Researcher: A helical glutamate, with more glutamates a turn along, stands out at this site on a TetR-family transcriptional regulator from Corynebacterium.

The target is: MSKSGLIYHFPTRHELLIDCHKLCAERWEEELIGLSGGKTAEQLSPRQRYRATLESMGKNDPLIELLMSIHSQSHPDFQEVWKDVDRRWIPDPAGEDASVVLAMVIANGLWVHDHLTGRPLPPQRRRALIDVALGHLAE

The starting nanobody is: QVQLVESGGGLVQAGGSLRLSCAASGITVSSFSMAWYRQDPGKQRALVARILRAGDTYYDDSVKGRFTISRDNAKNTVHLQMNSLKPEDTAVYYCNAYKYSKDENYWGQGTQVTVSS

The two are predicted to dock like this:
Amino acid sequence: MSKSGLIYHFPTRHELLIDCHKLCAERWEEELIGLSGGKTAEQLSPRQRYRATLESMGKNDPLIELLMSIHSQSHPDFQEVWKDVDRRWIPDPAGEDASVVLAMVIANGLWVHDHLTGRPLPPQRRRALIDVALGHLAE
Amino acid sequence: QVQLVESGGGLVQAGGSLRLSCAASGITVSSFSMAWYRQDPGKQRALVARILRAGDTYYDDSVKGRFTISRDNAKNTVHLQMNSLKPEDTAVYYCNAYKYSKDENYWGQGTQVTVSS
Repeated sequence: MSKSGLIYHFPTRHELLIDCHKLCAERWEEELIGLSGGKTAEQLSPRQRYRATLESMGKNDPLIELLMSIHSQSHPDFQEVWKDVDRRWIPDPAGEDASVVLAMVIANGLWVHDHLTGRPLPPQRRRALIDVALGHLAE
Repeated sequence: QVQLVESGGGLVQAGGSLRLSCAASGITVSSFSMAWYRQDPGKQRALVARILRAGDTYYDDSVKGRFTISRDNAKNTVHLQMNSLKPEDTAVYYCNAYKYSKDENYWGQGTQVTVSS
């Protein structure tokens, strides 16, 4: 701090967290694109988007990704960062198809299970449960 | 103002090669997912190749092993090396720059590739 009262402009904690959320959302969409053979959501049917999302959520992500997802709900600025990618890849916001809803609940469970319980699923069991969830998207 | 300018298209005999280039301005290609799409007469654009920001590449099955996408960050350009060209590769080819926001999905004007038998 100078004697003139000049204030240095540093990123606030809030601004840094927004940038972290942007990086996470961008990485997640790139993962979904990779699971879709390089196609963006615009090039995919809703069912193909759900498939990519289920495959992504069914894998065992690092804890930091779970924490960032939960943290995104703590402020509208963070929610806004995720809004477009969420809507593109999860296009049924009303949850009208019960089979799709069940598949998404299974995927959410797989996504958090190892971190919340401390009891990692064996890889073959995890794959089998992902396949069960994908079976609900069979059309 | 964002601009993507394709070049390198043209007429080539089957079995030949072309190198498409995409010069970007108004964006940094290293900050975007970069892709080449093709459009056949009367059809929608279809993905040919994509290079992600992390460098991972993806190809349509019909071009895998024959086409290579690459990015030159220093020149701010993206390329599509097209080898062993077939008449079926005839199309207009478009450069695309994509970031997860709907406001950051940019297209070039397209360049015609024609492969004669």

Modeller: None of these binders has been made or tested, so structures and outcomes alike are predictions. Binder L52, R53, Y98 and Y100 meet the target's acidic patch of E26, E29 and E30. Binder L47, R50 and Y58 gather around target G38 in the adjoining loop.

Researcher: How do the binder swaps S to L at position 33 and Y to S at position 98 affect recognition?

Modeller: Predicted recognition suffers. Binder Y98 rests against target I33 and T40 and hydrogen-bonds to E29 and R88, whereas serine makes no lasting contact. The new leucine only grazes the target, and the nanobody shifts, gaining hydrogen bonds but losing framework packing.

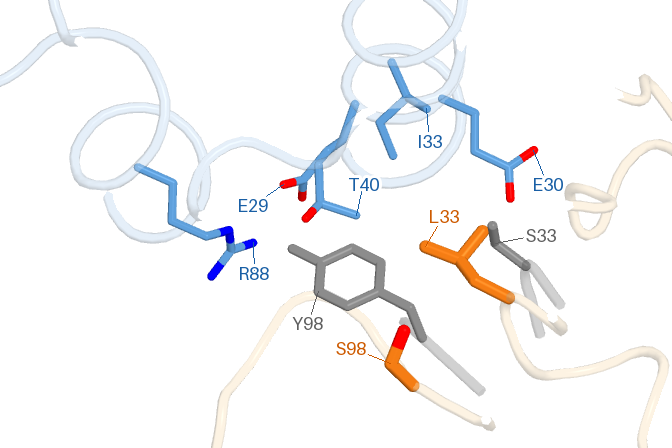
Swaps at binder positions 33 and 98, old side chains gray and new orange, with target E29, I33, T40 and R88 in blue. Dashes in these pictures mark polar contacts in a single prediction; a bond that most other predictions lack is treated as absent in the text.

Researcher: Does the candidate with L to Y at position 52 and Y to R at position 100 bind better or less well than the current lead?

Modeller: Far less well, by prediction. In the lead, binder L52 touches target E30, and binder Y100 lies against target E26 and E29. Arginine might seem suited to those acids, but the candidate has no reliable placement, so contacts cannot explain the result.

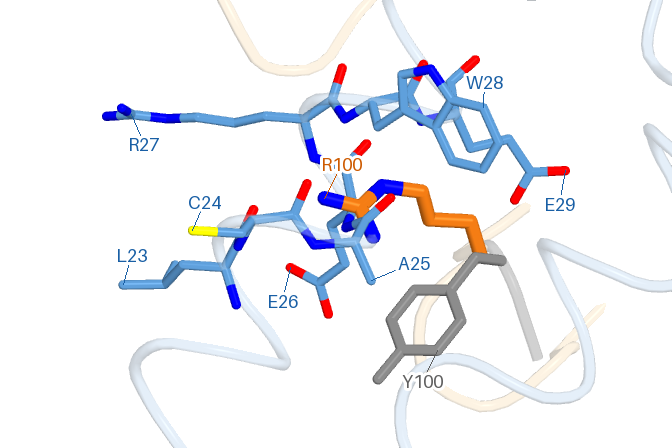
Y to R at position 100, overlaid on the earlier design's pose near target E26 and E29.

Researcher: What is the expected outcome of Y to W at position 58 and Y to V at position 100?

Modeller: Probably greatly diminished binding. Binder Y58 covers target G34, G37 and G38, glycines that leave the backbone open to a flat ring. Both swaps replace a packed tyrosine, but where the new side chains settle is uncertain.

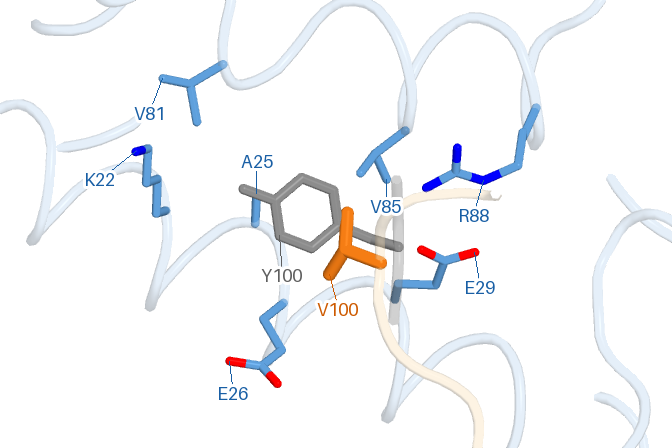
Y to V at position 100, with target E26, E29 and R88.

Researcher: Do L to K at position 52 and A to K at position 54 strengthen or weaken binding?

Modeller: They are predicted to weaken it sharply. In the binder's CDR2 loop, L52 leans on target E30 and A54 just brushes it. Despite the complementary charge, no dependable arrangement emerges, leaving the cause open.

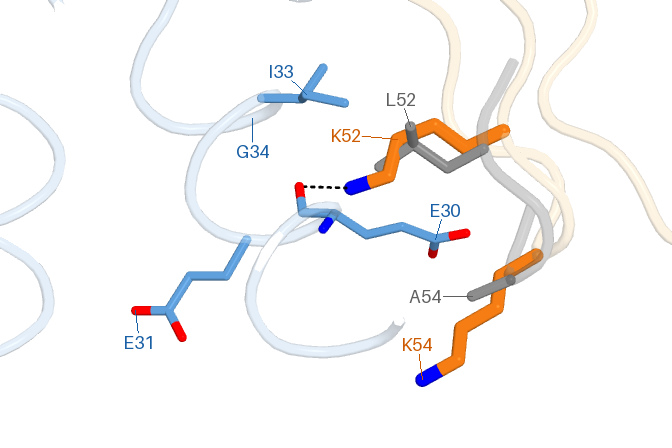
Lysine swaps at binder positions 52 and 54, with target E30, E31 and G34.

Researcher: Should Y to L at position 58 with Y to E at position 100 be adopted or avoided?

Modeller: Avoided, as modelled binding drops steeply. The rings over the target's glycines and glutamates both go. Repulsion from target E26 and E29 is conceivable, but the complex is too uncertain to show it.

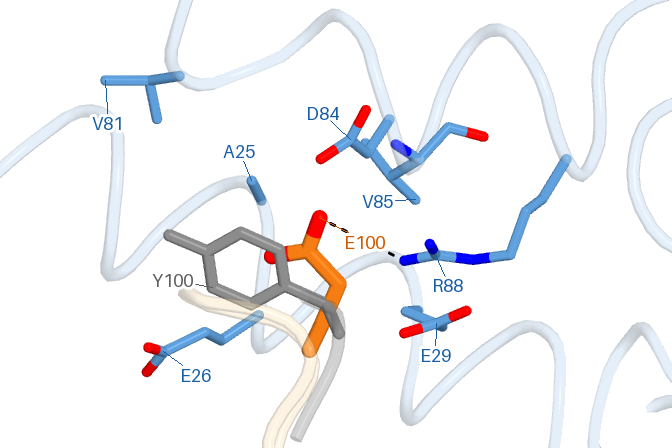
Y to E at position 100, with target E26, E29 and R88.

Researcher: What happens to recognition with S to A at position 101 and K to W at position 102?

Modeller: Predicted recognition improves, and this becomes the current lead. Both old CDR3 residues merely skim target R88. Now the alanine nestles against target K22 and E26, while the tryptophan covers target K22 and L23. The binder backbone at 100 and 101 also hydrogen-bonds to target E26, although binder R53 loses its salt bridge there. A broad ring plausibly suits the leucine and the lysine's hydrocarbon stem.

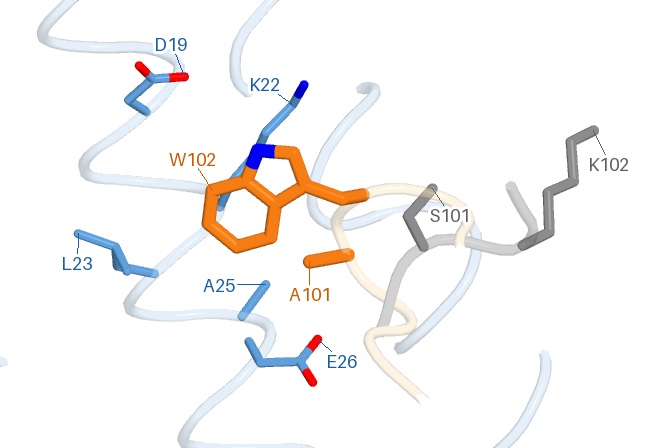
Swaps at binder positions 101 and 102 near target K22, L23 and E26, with the old binder overlaid on the new pose.

Researcher: With K to R at position 99 and Y to S at position 100, does the nanobody bind better or less well?

Modeller: Better, by prediction, so both swaps join the lead. Binder R99 settles against target E26, which the lysine hardly reaches. Binder S100 keeps the tyrosine's backbone bond to target E26 and its hydrogen bond to target R88, and adds side-chain bonds to target E26 and E29. A hydroxyl close to the backbone seems to fit this charged cluster, though either swap could supply the gain.

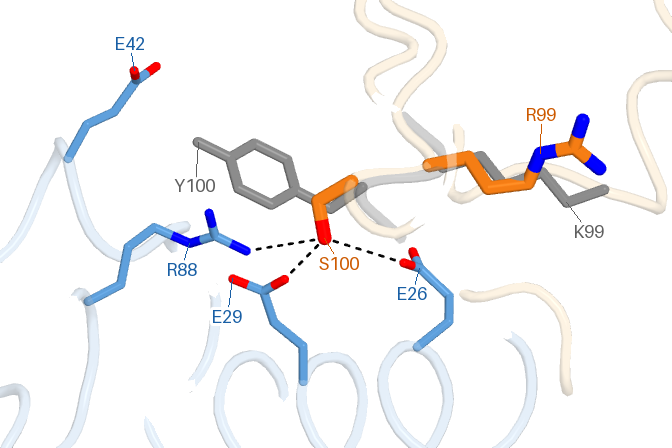
Swaps at binder positions 99 and 100, with target E26, E29 and R88.

Researcher: What should I expect from Y to I at position 58 and S to L at position 100?

Modeller: Probably diminished binding. Leucine touches target E29 and R88 but gives up the serine's hydrogen bonds. Isoleucine holds on to target G37 and G38 while losing G34. Both losses may contribute.

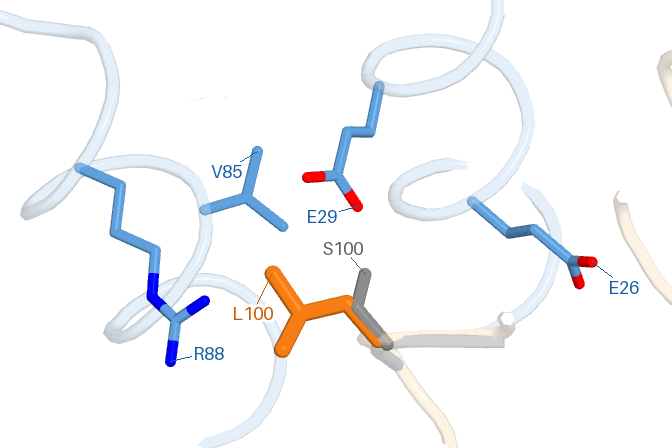
S to L at position 100, with target E26, E29 and R88.

Researcher: Are S to N at position 100 and A to K at position 101 predicted to strengthen or weaken binding?

Modeller: They are predicted to weaken it. Asparagine is polar, yet only grazes target E26 in place of the serine's network. Lysine loses the alanine's hold on target K22 and E26, and binder W102 leaves target L23 and E26. Binder R53 regains its salt bridge to target E26, apparently too little to compensate.

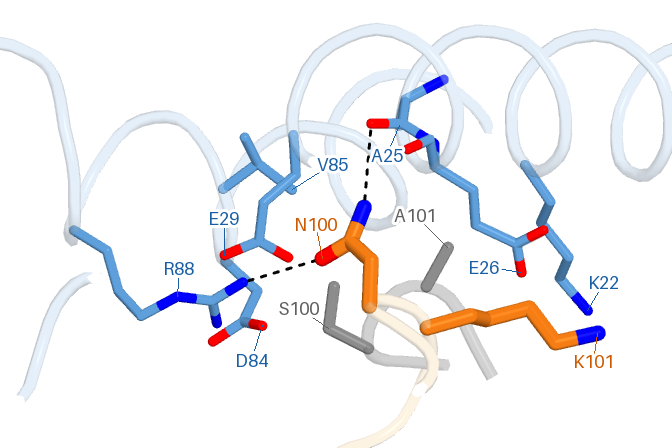
Swaps at binder positions 100 and 101, with target K22, E26, E29 and R88.

Researcher: Should I adopt or avoid R to T at position 53 with D to K at position 103?

Modeller: Adopt them, since computed binding rises, making this the current lead. Threonine trades the arginine's salt bridge with target E30 for a hydrogen bond, preserving the packing and backbone bond. Binder D103 has no stable contact, and K103 only brushes target D84. Removing a negative charge near that acid may help, but the swaps' effects cannot be separated.

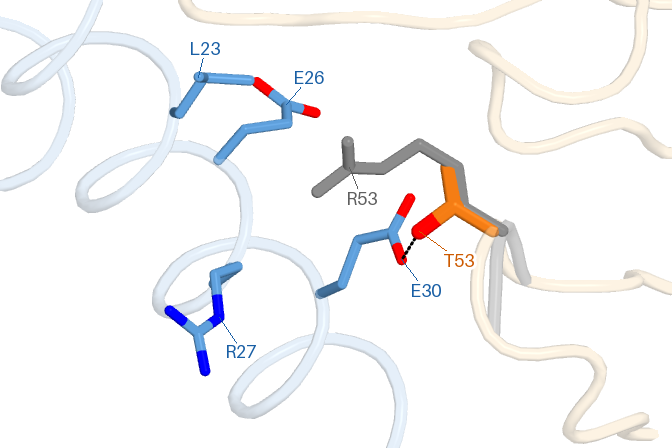
R to T at position 53, with target E26 and E30.

Researcher: Could you explain how L to R at position 52 and Y to Q at position 58 affect recognition?

Modeller: Recognition is expected to suffer. Arginine keeps the leucine's contact with target E30, bonds to its backbone and reaches target G34. Glutamine touches the same glycines as the tyrosine. These contacts do not account for the decline.

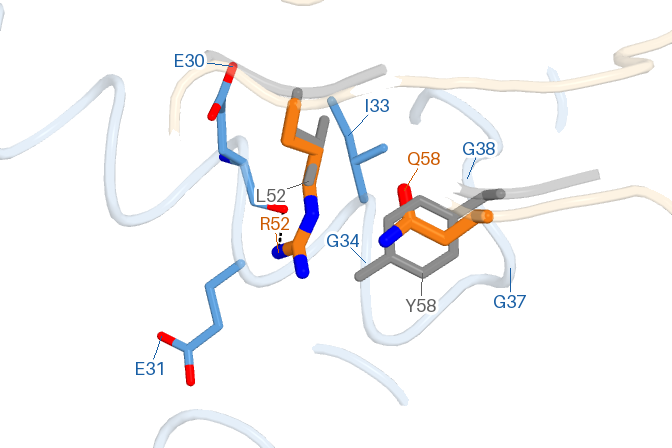
Swaps at binder positions 52 and 58, with target E30, G34, G37 and G38.

Researcher: Does the candidate with L to K at position 52 and W to Y at position 102 bind better or less well?

Modeller: Less well, as modelled. Lysine adds a bond to the backbone of target E30, but tyrosine covers only target K22, giving up L23, and binder S100 loses its packing against target E29. The smaller ring may span too little of the helix.

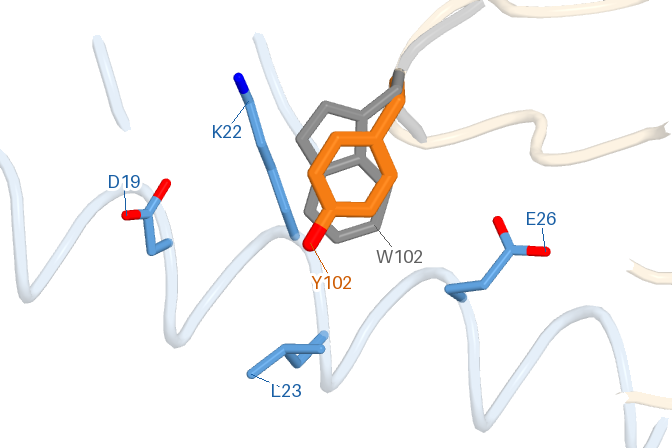
W to Y at position 102, with target K22 and L23.

Researcher: What is the likely outcome of S to K at position 100 and A to W at position 101?

Modeller: Much weaker binding is expected. The backbone bonds to target E26 survive, but lysine loses the serine's side-chain bonds and brings positive charge near target R88. Tryptophan meets target E26 and V81 instead of K22, and binder W102 slips off target L23. Repulsion and bulk could both matter.

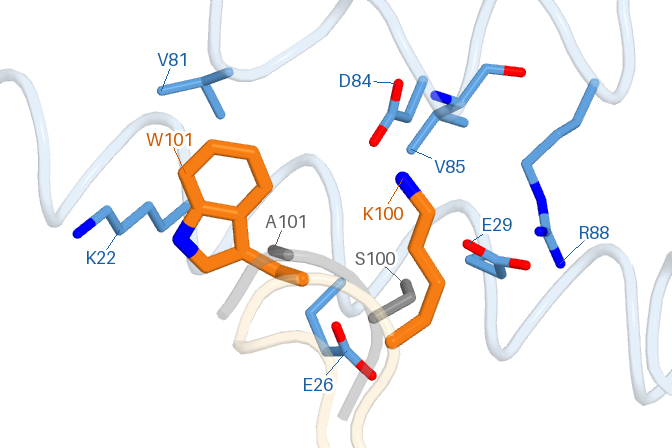
Swaps at binder positions 100 and 101, with target E26, V81 and R88.

Researcher: Would Y to D at position 58 and Y to F at position 98 strengthen or weaken binding?

Modeller: The prediction is that they weaken it. Phenylalanine sits against target I33 and T40 as the tyrosine does. Aspartate keeps target G37 and G38 but loses G34, and binder S100 no longer packs against target E29. Poorer coverage of the glycines is a possible cause, though the hydroxyl at binder position 98 may also count.

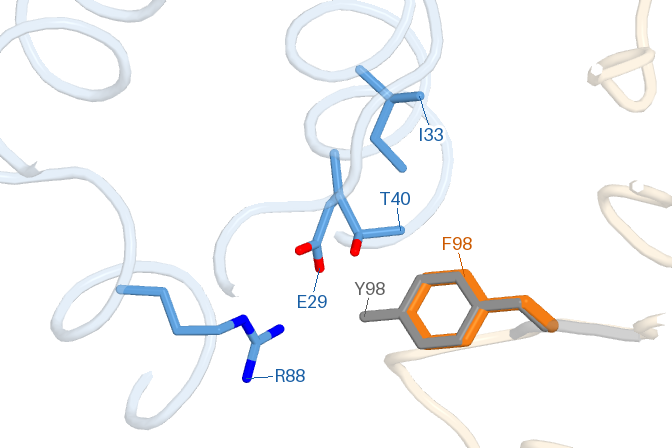
Y to F at position 98, with target E29, I33, T40 and R88.

Researcher: Is Y to T at position 58 with A to Y at position 101 a pair to adopt or avoid?

Modeller: One to avoid, as predicted binding falls sharply. Threonine loses target G34. The new tyrosine retains the alanine's contacts with target K22 and E26 and adds V81, yet binder W102 loses target L23. That also happens with lysine and tryptophan at 101, suggesting that bulk there displaces its neighbour.

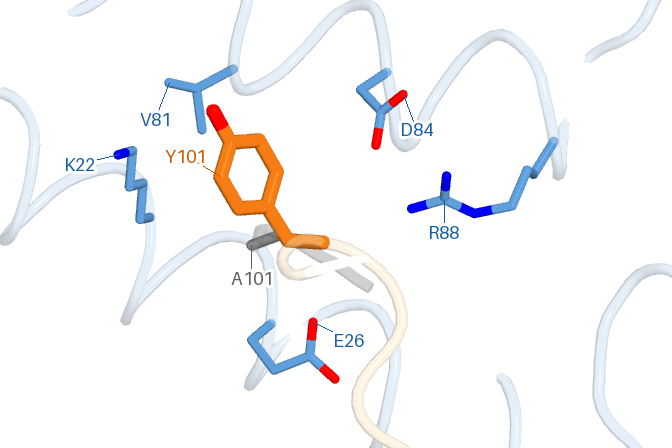
A to Y at position 101, with target K22, E26 and V81.

Researcher: Which design comes out best overall?

Modeller: The one carrying T53, R99, S100, A101, W102 and K103. It is predicted to bind far better than the start, with a confidently modelled interface.

Its sequence is: QVQLVESGGGLVQAGGSLRLSCAASGITVSSFSMAWYRQDPGKQRALVARILTAGDTYYDDSVKGRFTISRDNAKNTVHLQMNSLKPEDTAVYYCNAYRSAWKENYWGQGTQVTVSS

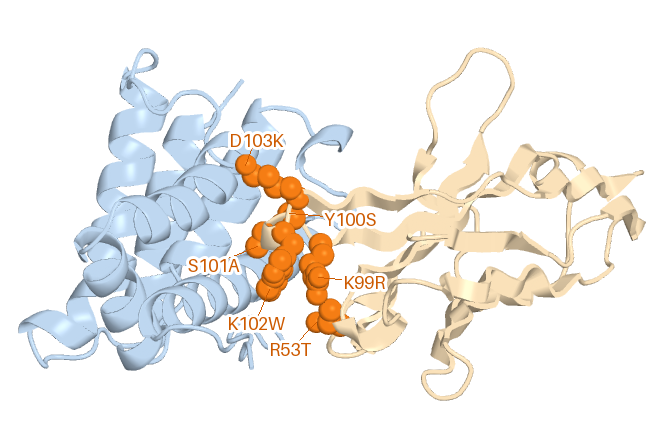
The final complex, target pale blue and binder pale orange, with side chains that differ from the start as orange spheres.

Researcher: What does this target want from a binder?

Modeller: Every swap comes paired, so individual preferences are inferences. In CDR3, the predictions favor a small hydroxyl at 100 for target E26, E29 and R88, a small residue at 101 with its backbone bonded to target E26, and a broad aromatic at 102 across target K22 and L23. Binder R99 also rests on target E26.

Elsewhere they favor tyrosine at 58 over the target's glycines, a ring at 98 against target I33 and T40, and leucine at 52 with threonine at 53 beside target E30. Binder Y37, L47 and R50 hold the stretch from target G38 to Q43.

They disfavor bulk at 101, shrinking the rings at 58, 98 or 102, and putting positive charge at 52 or 100 simply because the site is acidic.